Designing a minibinder for a STAS domain

An exposed strand edge and the side of a helix ask different things of a binder. The strand offers backbone groups that need well-aligned hydrogen-bond partners, while the helix mixes greasy side chains with charged ones. Both lay side by side on this target, a STAS domain-containing protein from Christiangramia.

Target sequence: MSLNIYENEGVFELHGKVSSYNAEQVKKYFEIMLKMKSRVIINLTLLDNMDVSGVYAFYELLLHATAEGKYLTFKGANNPSLQVAFLNSGCNLFEFNYFQLSA

Starting 90-residue minibinder: KEPDFTVNFGNLGLSKSELLERLDEAEDEIEDVLKEIKKTKKKSGKDKKYYKQFKKFYKEVKKVKKSGNKKEMQKFLIKVYFEIDEFENQ

The two are predicted to dock like this:
């Protein structure tokens, strides 16, 4: 299963799957985007699947952005394909959107 | 092994001057990589490969800055920062 990322003005729309096979490289890709821009939006609305590795990679990316004084926001809270991964990881990425905006 | 994903870049919303600033920063990092490899005297085959690669990047960054092409600047920056990260985490 491939992953496709469509980018426009710092908004990154993900299609396909984020799993242990690509999660670290996806994290590194967005770390590089955060070197170029101070605000990045990751839109997961159309993502077909994500596992625990993907959730942890995005959580680590949030920690990286915070440490660098950058802003990382997730969209797609209504995507049902993410709920099992959030349950299994014990981490809901969209709860951190609220905290990052208030910081 | 290379990640199995494709990125379709539109634009990052960066001006030409912002991209040039990022290219200046990338040029400095390329120089630092080259200096680090020289310091180790290129004792491994991997180091020799990186040296050739980053010498090429050093020439390319100057051409990309002169090109005035925002898409080429953006594409180069992403490629170089990815390769710098690969070098640092070898």
């Amino acid at each position: 299963m491939s992953l496709n990322i469509y980018e426009n003005e710092g908004v990154f729309e993900l299609h396909g799957k984020v799993s242990s096979y690509n999660a670290e490289q996806v994290k590194k890709y967005f770390e590089i985007m955060l070197k170029m821009k101070s605000r990045v939006i990751i839109n997961l609305t159309l993502l077909d699947n994500m596992d625990v590795s993907g959730v942890y990679a995005f959580y680590e990316l949030l920690l990286h952005a915070t440490a660098e004084g950058k802003y990382l926001t997730f969209k797609g809270a209504n995507n049902p394909s993410l709920q099992v991964a959030f349950l299994n990881s014990g981490c809901n990425l969209f709860e951190f959107n609220y905290f990052q905006l208030s910081a | 092994k290379e990640p199995d994903f494709t990125v379709n870049f539109g634009n990052l919303g960066l001006s030409k001057s912002e991209l040039l600033e990022r290219l200046d920063e990338a040029e400095d990092e390329i120089e630092d990589v080259l200096k680090e490899i020289k310091k180790t005297k290129k004792k491994s085959g991997k180091d020799k490969k990186y040296y050739k690669q980053f010498k090429k990047f050093y020439k390319e960054v100057k051409k990309v800055k002169k090109s005035g092409n925002k898409k080429e600047m953006q594409k180069f920056l992403i490629k170089v920062y990815f390769e710098i990260d690969e070098f640092e985490n070898q």

All structures and binding outcomes here were computer predictions, not measurements.

In the starting model, binder residues Thr6 to Gly10 paired with the target strand from Leu3 to Glu7. Binder Phe5 nestled between that strand and the target helix, the binder's Leu12 and Leu14 lay against target Lys37, and its third helix covered the face from target Lys28 to Met36. A script chose mutations, and each candidate was compared with the baseline, the best design so far.

The first candidate changed binder phenylalanine 82 to tyrosine and aspartate 85 to asparagine, and predicted binding was essentially unchanged. Tyr82 still rested on target Ile32, while neutral Asn85 gave up the salt bridge to target Lys28, suggesting that this charge pair was dispensable. The baseline stayed.

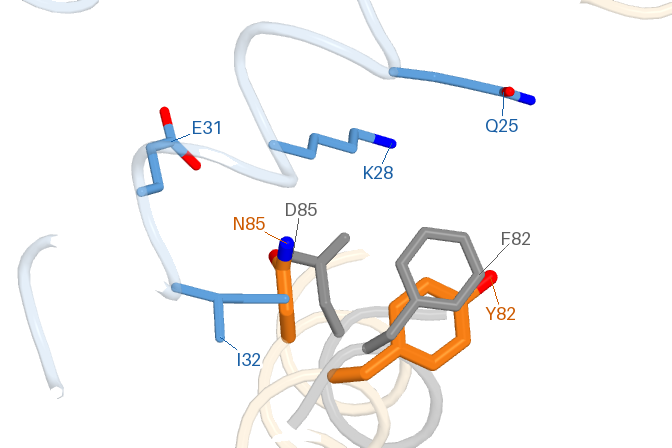
Aspartate 85 to asparagine and phenylalanine 82 to tyrosine near target Lys28, Glu31 and Ile32, with old side chains gray, new ones orange and target residues blue. Each close-up shows one of several predicted models, with close polar atoms joined by dashes; the description keeps to bonds found in a majority of the models.

Changing binder asparagine 11 to histidine, tyrosine 81 to phenylalanine and phenylalanine 82 to glutamate scored level with the baseline and was not kept. In the loop, His11 held its backbone hydrogen bond to target Glu9 and leaned against that residue, but lost the bond to target Glu7. Both helix positions still met target Ile32, and Phe81 also reached target Met36.

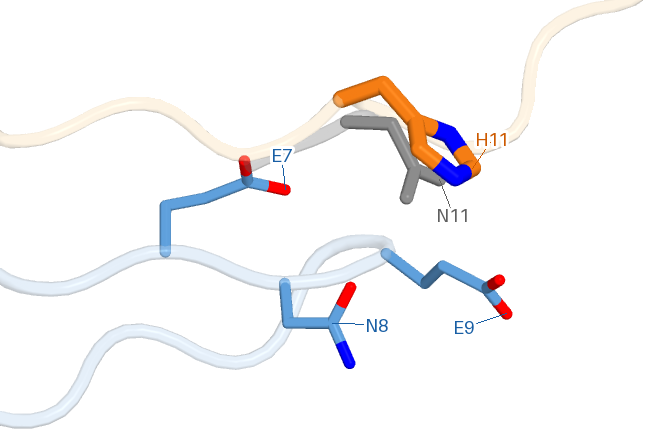
Asparagine 11 to histidine beside target Glu7, Asn8 and Glu9.

With binder phenylalanine 9 changed to histidine, predicted binding was improved. The phenylalanine had simply rested against target Tyr29. Histidine, whose ring carries nitrogen, kept that contact and added a hydrogen bond, probably making it a better partner for a tyrosine. Binder Tyr81 also gained contact with target Met36. This became the baseline.

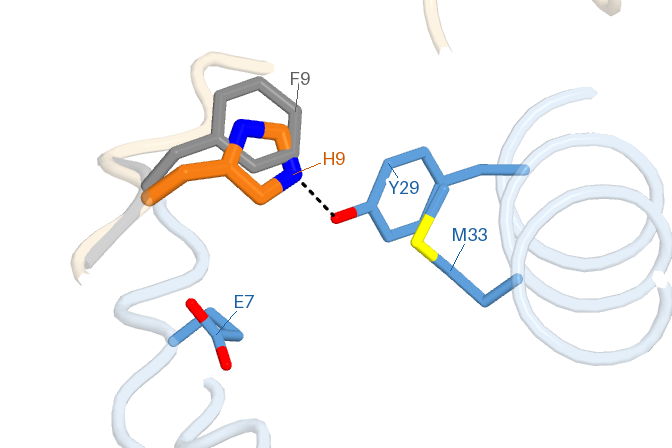
Phenylalanine 9 to histidine among target Glu7, Tyr29 and Met33.

Next came binder leucine 14 to lysine, which was predicted to bind far worse. The leucine had lain against target Lys37, and a positive charge there could plausibly repel it. The model could not place this candidate reliably, so that explanation remained a guess.

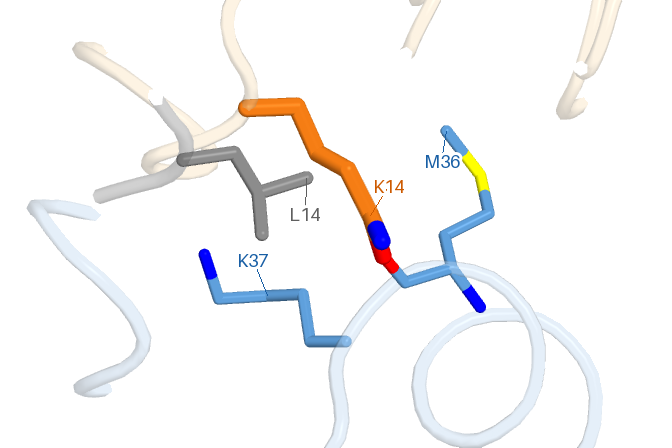
Leucine 14 to lysine near target Met36 and Lys37.

Mutating binder asparagine 89 to aspartate left predicted binding about the same. The new carboxylate, at the end of the third helix, formed a salt bridge with target Lys28, but binder Asp85 no longer nestled against that lysine. The gain and loss may have cancelled, and the mutation was dropped.

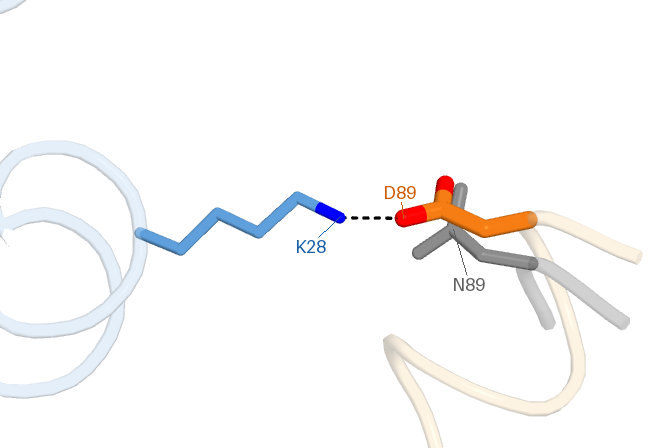
Asparagine 89 to aspartate beside target Lys28.

A candidate combining binder glutamate 2 to glutamine, glycine 13 to tyrosine and asparagine 89 to glutamine scored far below the baseline. Neither glutamine engaged the target much. Tyr13 pressed against target Lys37, while binder Leu12 and Tyr81 both lost target Met36. Glycine permits backbone shapes that other residues resist, so the tyrosine may have distorted the loop, though it was not tested alone.

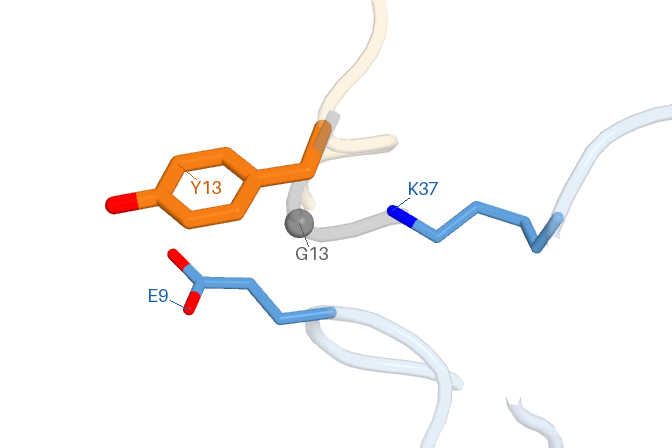
Glycine 13 to tyrosine near target Glu9 and Lys37.

In the binder's strand, valine 7 to isoleucine and asparagine 8 to tryptophan made no real difference to predicted binding. Ile7 still touched target Ile5 and Tyr29, and Trp8 kept the backbone bonds and the contact with target Tyr6. Strand pairing runs through the backbone, which may explain this tolerance. Neither mutation was retained.

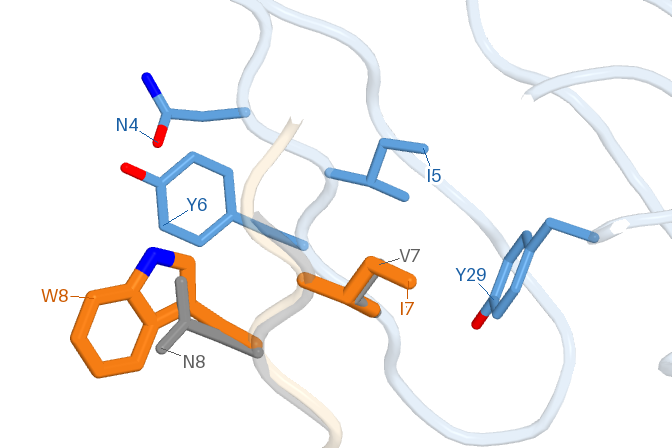
Asparagine 8 to tryptophan and valine 7 to isoleucine by target Ile5, Tyr6 and Tyr29.

In the binder's third helix, leucine 77 to isoleucine and tyrosine 81 to phenylalanine together scored above the baseline. Their partners stayed the same: target Met36 for Ile77, and target Ile32, Lys35 and Met36 for Phe81. The contacts therefore did not explain the gain, although a reshaped side chain and a ring without its hydroxyl might have suited this greasy patch. Both were carried forward.

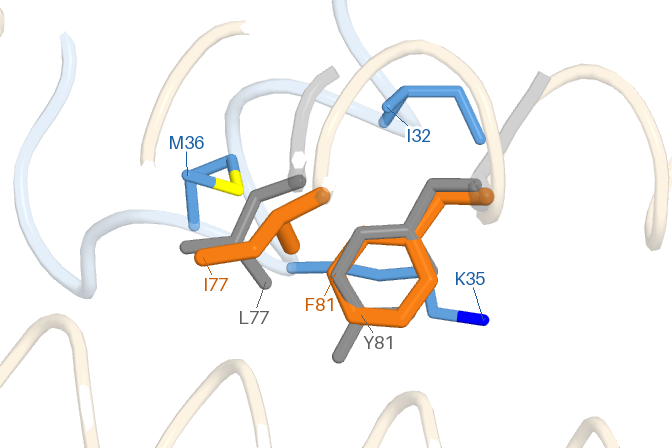
Tyrosine 81 to phenylalanine and leucine 77 to isoleucine with target Ile32, Lys35 and Met36.

When binder glutamate 2 went to glycine, asparagine 11 to glutamate and arginine 22 to histidine, predicted binding was sharply reduced. Glu11 lost its backbone bond to target Glu9 and brought negative charge near both that residue and target Glu7. His22 still touched target Met36, and binder Glu25 gained a salt bridge to target Lys35. However, binder Thr6, Leu14 and Phe81 lost contacts with target Asn4, Lys37 and Met36, respectively. Charge repulsion was one possible cause.

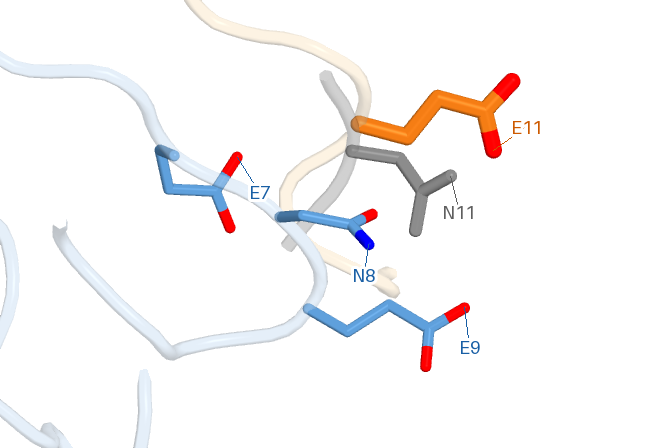
Asparagine 11 to glutamate beside target Glu7, Asn8 and Glu9.

At the binder's N-terminus, glutamate 2 to glutamine, proline 3 to methionine and aspartate 4 to asparagine gave a candidate predicted to bind better. This stretch had hardly engaged the target in the baseline. Now Gln2 made a backbone hydrogen bond to target Gln25, and Met3 lay on target Tyr29. Asn4 hydrogen-bonded to target Gln25 and the backbone of Tyr21, settling against Tyr21 and Asn22. Together these contacts apparently outweighed a lost bond between binder Thr6 and target Asn4, and all three mutations entered the baseline.

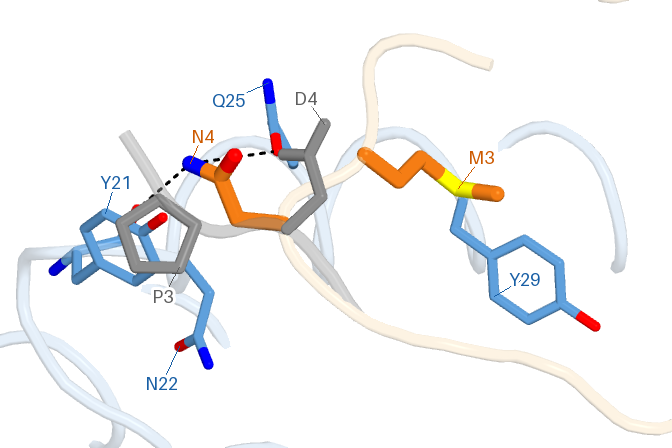
Aspartate 4 to asparagine and proline 3 to methionine among target Tyr21, Asn22, Gln25 and Tyr29.

Binder asparagine 8 to arginine with arginine 22 to tryptophan reduced predicted binding. Arg8 preserved the strand pairing. Arg22, in the first helix, had hydrogen-bonded to the backbone of target Lys35 and Met36, whereas tryptophan only rested against them. Despite some new contacts elsewhere, binder His9 lost target Met33, and binder Leu12 lost its snug fit against target Met36 and Lys37. The damage seemed to centre on the end of the target helix.

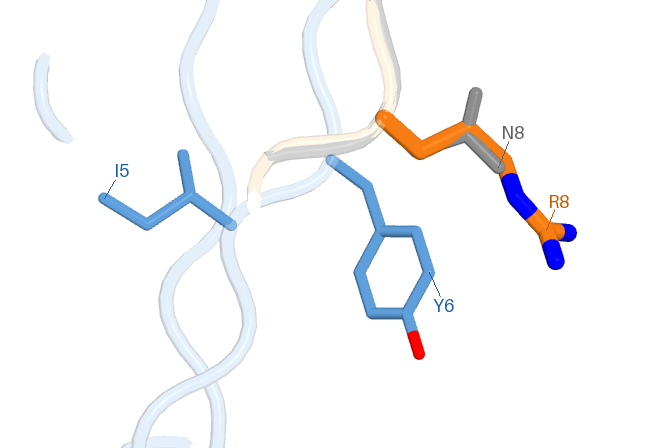
Asparagine 8 to arginine beside target Ile5 and Tyr6.

Switching binder glutamate 36 to arginine left predicted binding unchanged, and the baseline stood. Neither side chain made lasting contact with the target from this first-helix position, presumably why reversing the charge mattered so little.

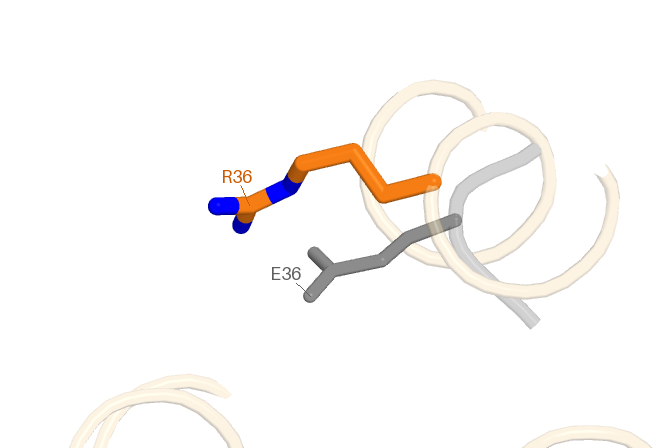
Glutamate 36 to arginine, with no target residue close enough to draw.

Binder valine 33 to alanine and phenylalanine 76 to histidine scored about even with the baseline and were set aside. Both helix positions were away from the interface before and after. Binder Leu14 lost contact with target Met36 at no evident cost.

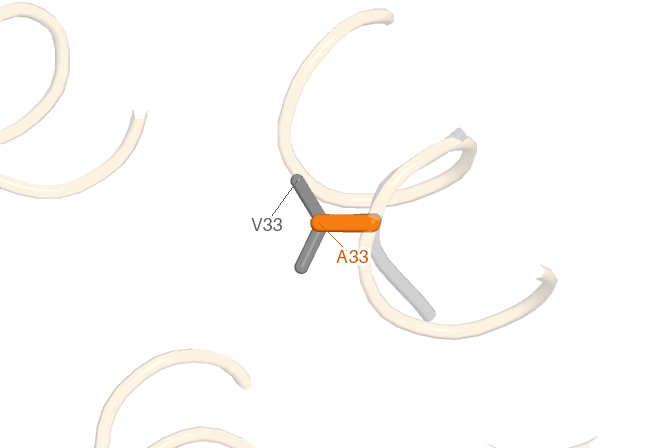
Valine 33 to alanine, with no target residue within drawing range.

The combination of binder asparagine 8 to arginine, glycine 10 to arginine and asparagine 89 to serine was predicted to bind worse. The backbone pairing survived, Arg10 added contact with target Asn8, and Ser89 only grazed target Lys28. Binder His9 and Asn11 gained contacts with target Glu7, but His9 lost target Met33 and binder Leu14 lost target Met36. Trading away these methionine contacts may have been the cost.

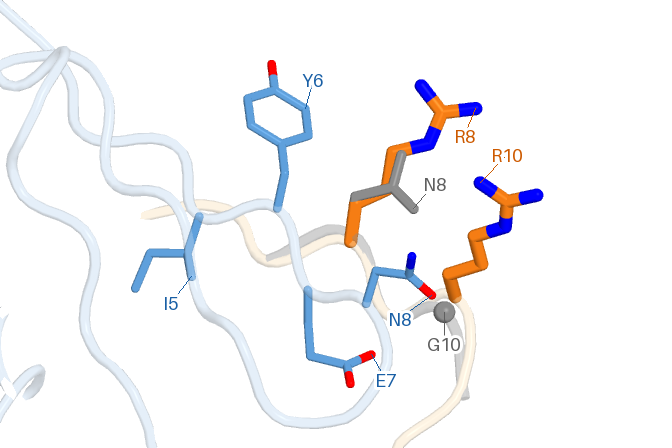
Asparagine 8 to arginine and glycine 10 to arginine along target Ile5, Tyr6, Glu7 and Asn8.

Changing binder glycine 13 to serine, phenylalanine 82 to tyrosine and aspartate 85 to glutamate greatly reduced predicted binding. Tyr82 kept target Ile32 but lost Tyr29. The longer Glu85 lost the salt bridge to target Lys28 and approached the like-charged target Glu31. Ser13 only brushed the target, as glycine had. Repulsion or loop strain could have contributed, but their effects could not be separated.

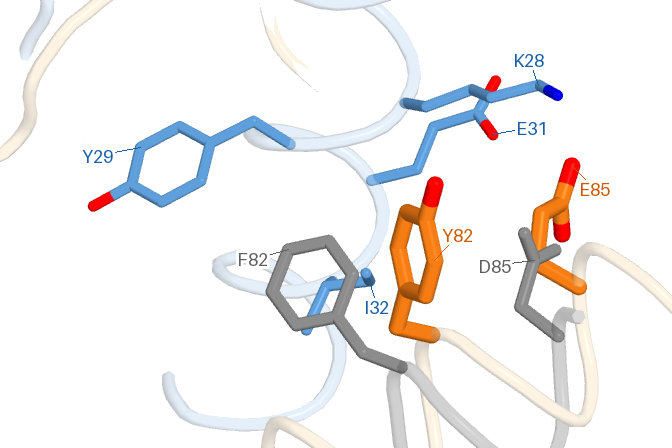
Aspartate 85 to glutamate and phenylalanine 82 to tyrosine near target Lys28, Tyr29, Glu31 and Ile32.

Binder asparagine 8 to arginine with leucine 12 to proline scored far below the baseline, and no trustworthy arrangement of the complex emerged. Leu12 had touched target Glu7, Met36 and Lys37, with a backbone hydrogen bond to Lys37. Proline is shorter and constrains the backbone, so it might have disrupted this anchor.

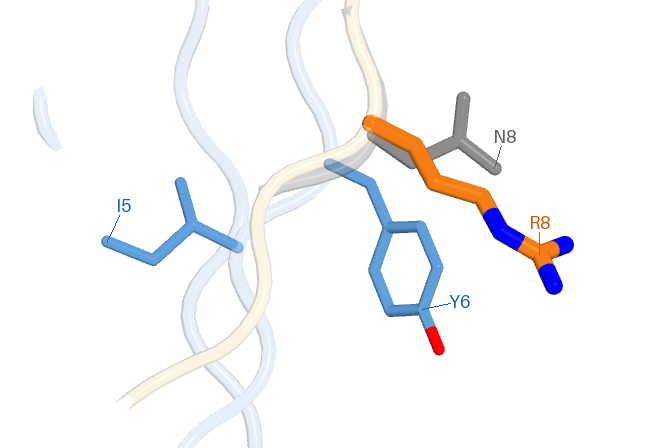
Asparagine 8 to arginine near target Ile5 and Tyr6.

On its own, binder asparagine 8 to arginine left predicted binding about unchanged and was not adopted. The backbone bonds to target Ile5 and Glu7 and the contact with Tyr6 all persisted. This suggested that the accompanying mutations had driven the losses in the earlier Arg8 candidates.

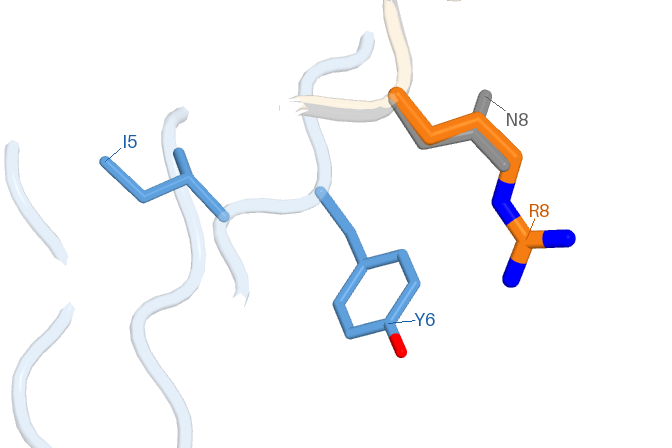
Asparagine 8 to arginine alongside target Ile5 and Tyr6.

The best design carried Gln2, Met3, Asn4, His9, Ile77 and Phe81. It was predicted to bind far better than the start, with a confidently modelled interface.

Final sequence: KQMNFTVNHGNLGLSKSELLERLDEAEDEIEDVLKEIKKTKKKSGKDKKYYKQFKKFYKEVKKVKKSGNKKEMQKFIIKVFFEIDEFENQ

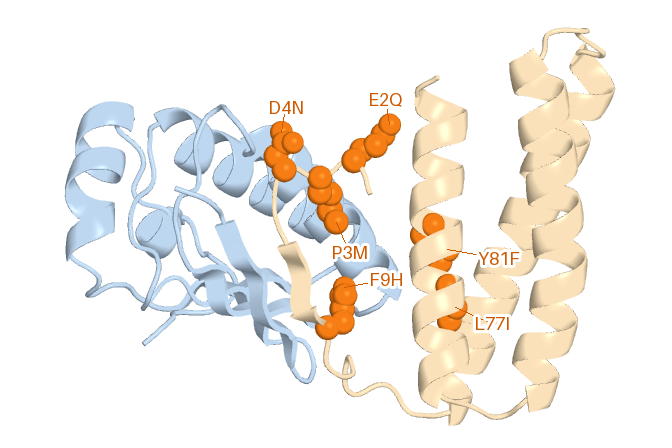
The final complex, with the target pale blue, the binder pale orange and side chains that differ from the start as orange spheres.

For this target, the predictions favored a binder strand paired with target Leu3 to Glu7, with hydrophobic side chains at binder positions 5 and 7 and considerable freedom at 8. They favored a hydrogen-bonding ring at binder position 9 facing target Tyr29, and an N-terminus whose Gln2, Met3 and Asn4, as a set, reached the surface around target Gln25. The patch from target Ile32 to Lys37 was best served by the binder's nonpolar Leu12, Leu14, Ile77, Ile78, Phe81 and Phe82, with binder Arg22 bonding to the backbone at the helix end.

The predictions disfavored lysine at binder position 14. Less certainly, because these mutations came in combinations, they also disfavored proline at 12, replacing the glycines at 10 and 13, glutamate at 11 or 85, and losing Arg22. Adding a salt bridge to target Lys28 brought no predicted gain, while the candidates that lost ground repeatedly disturbed the binder loop beside the end of the target helix.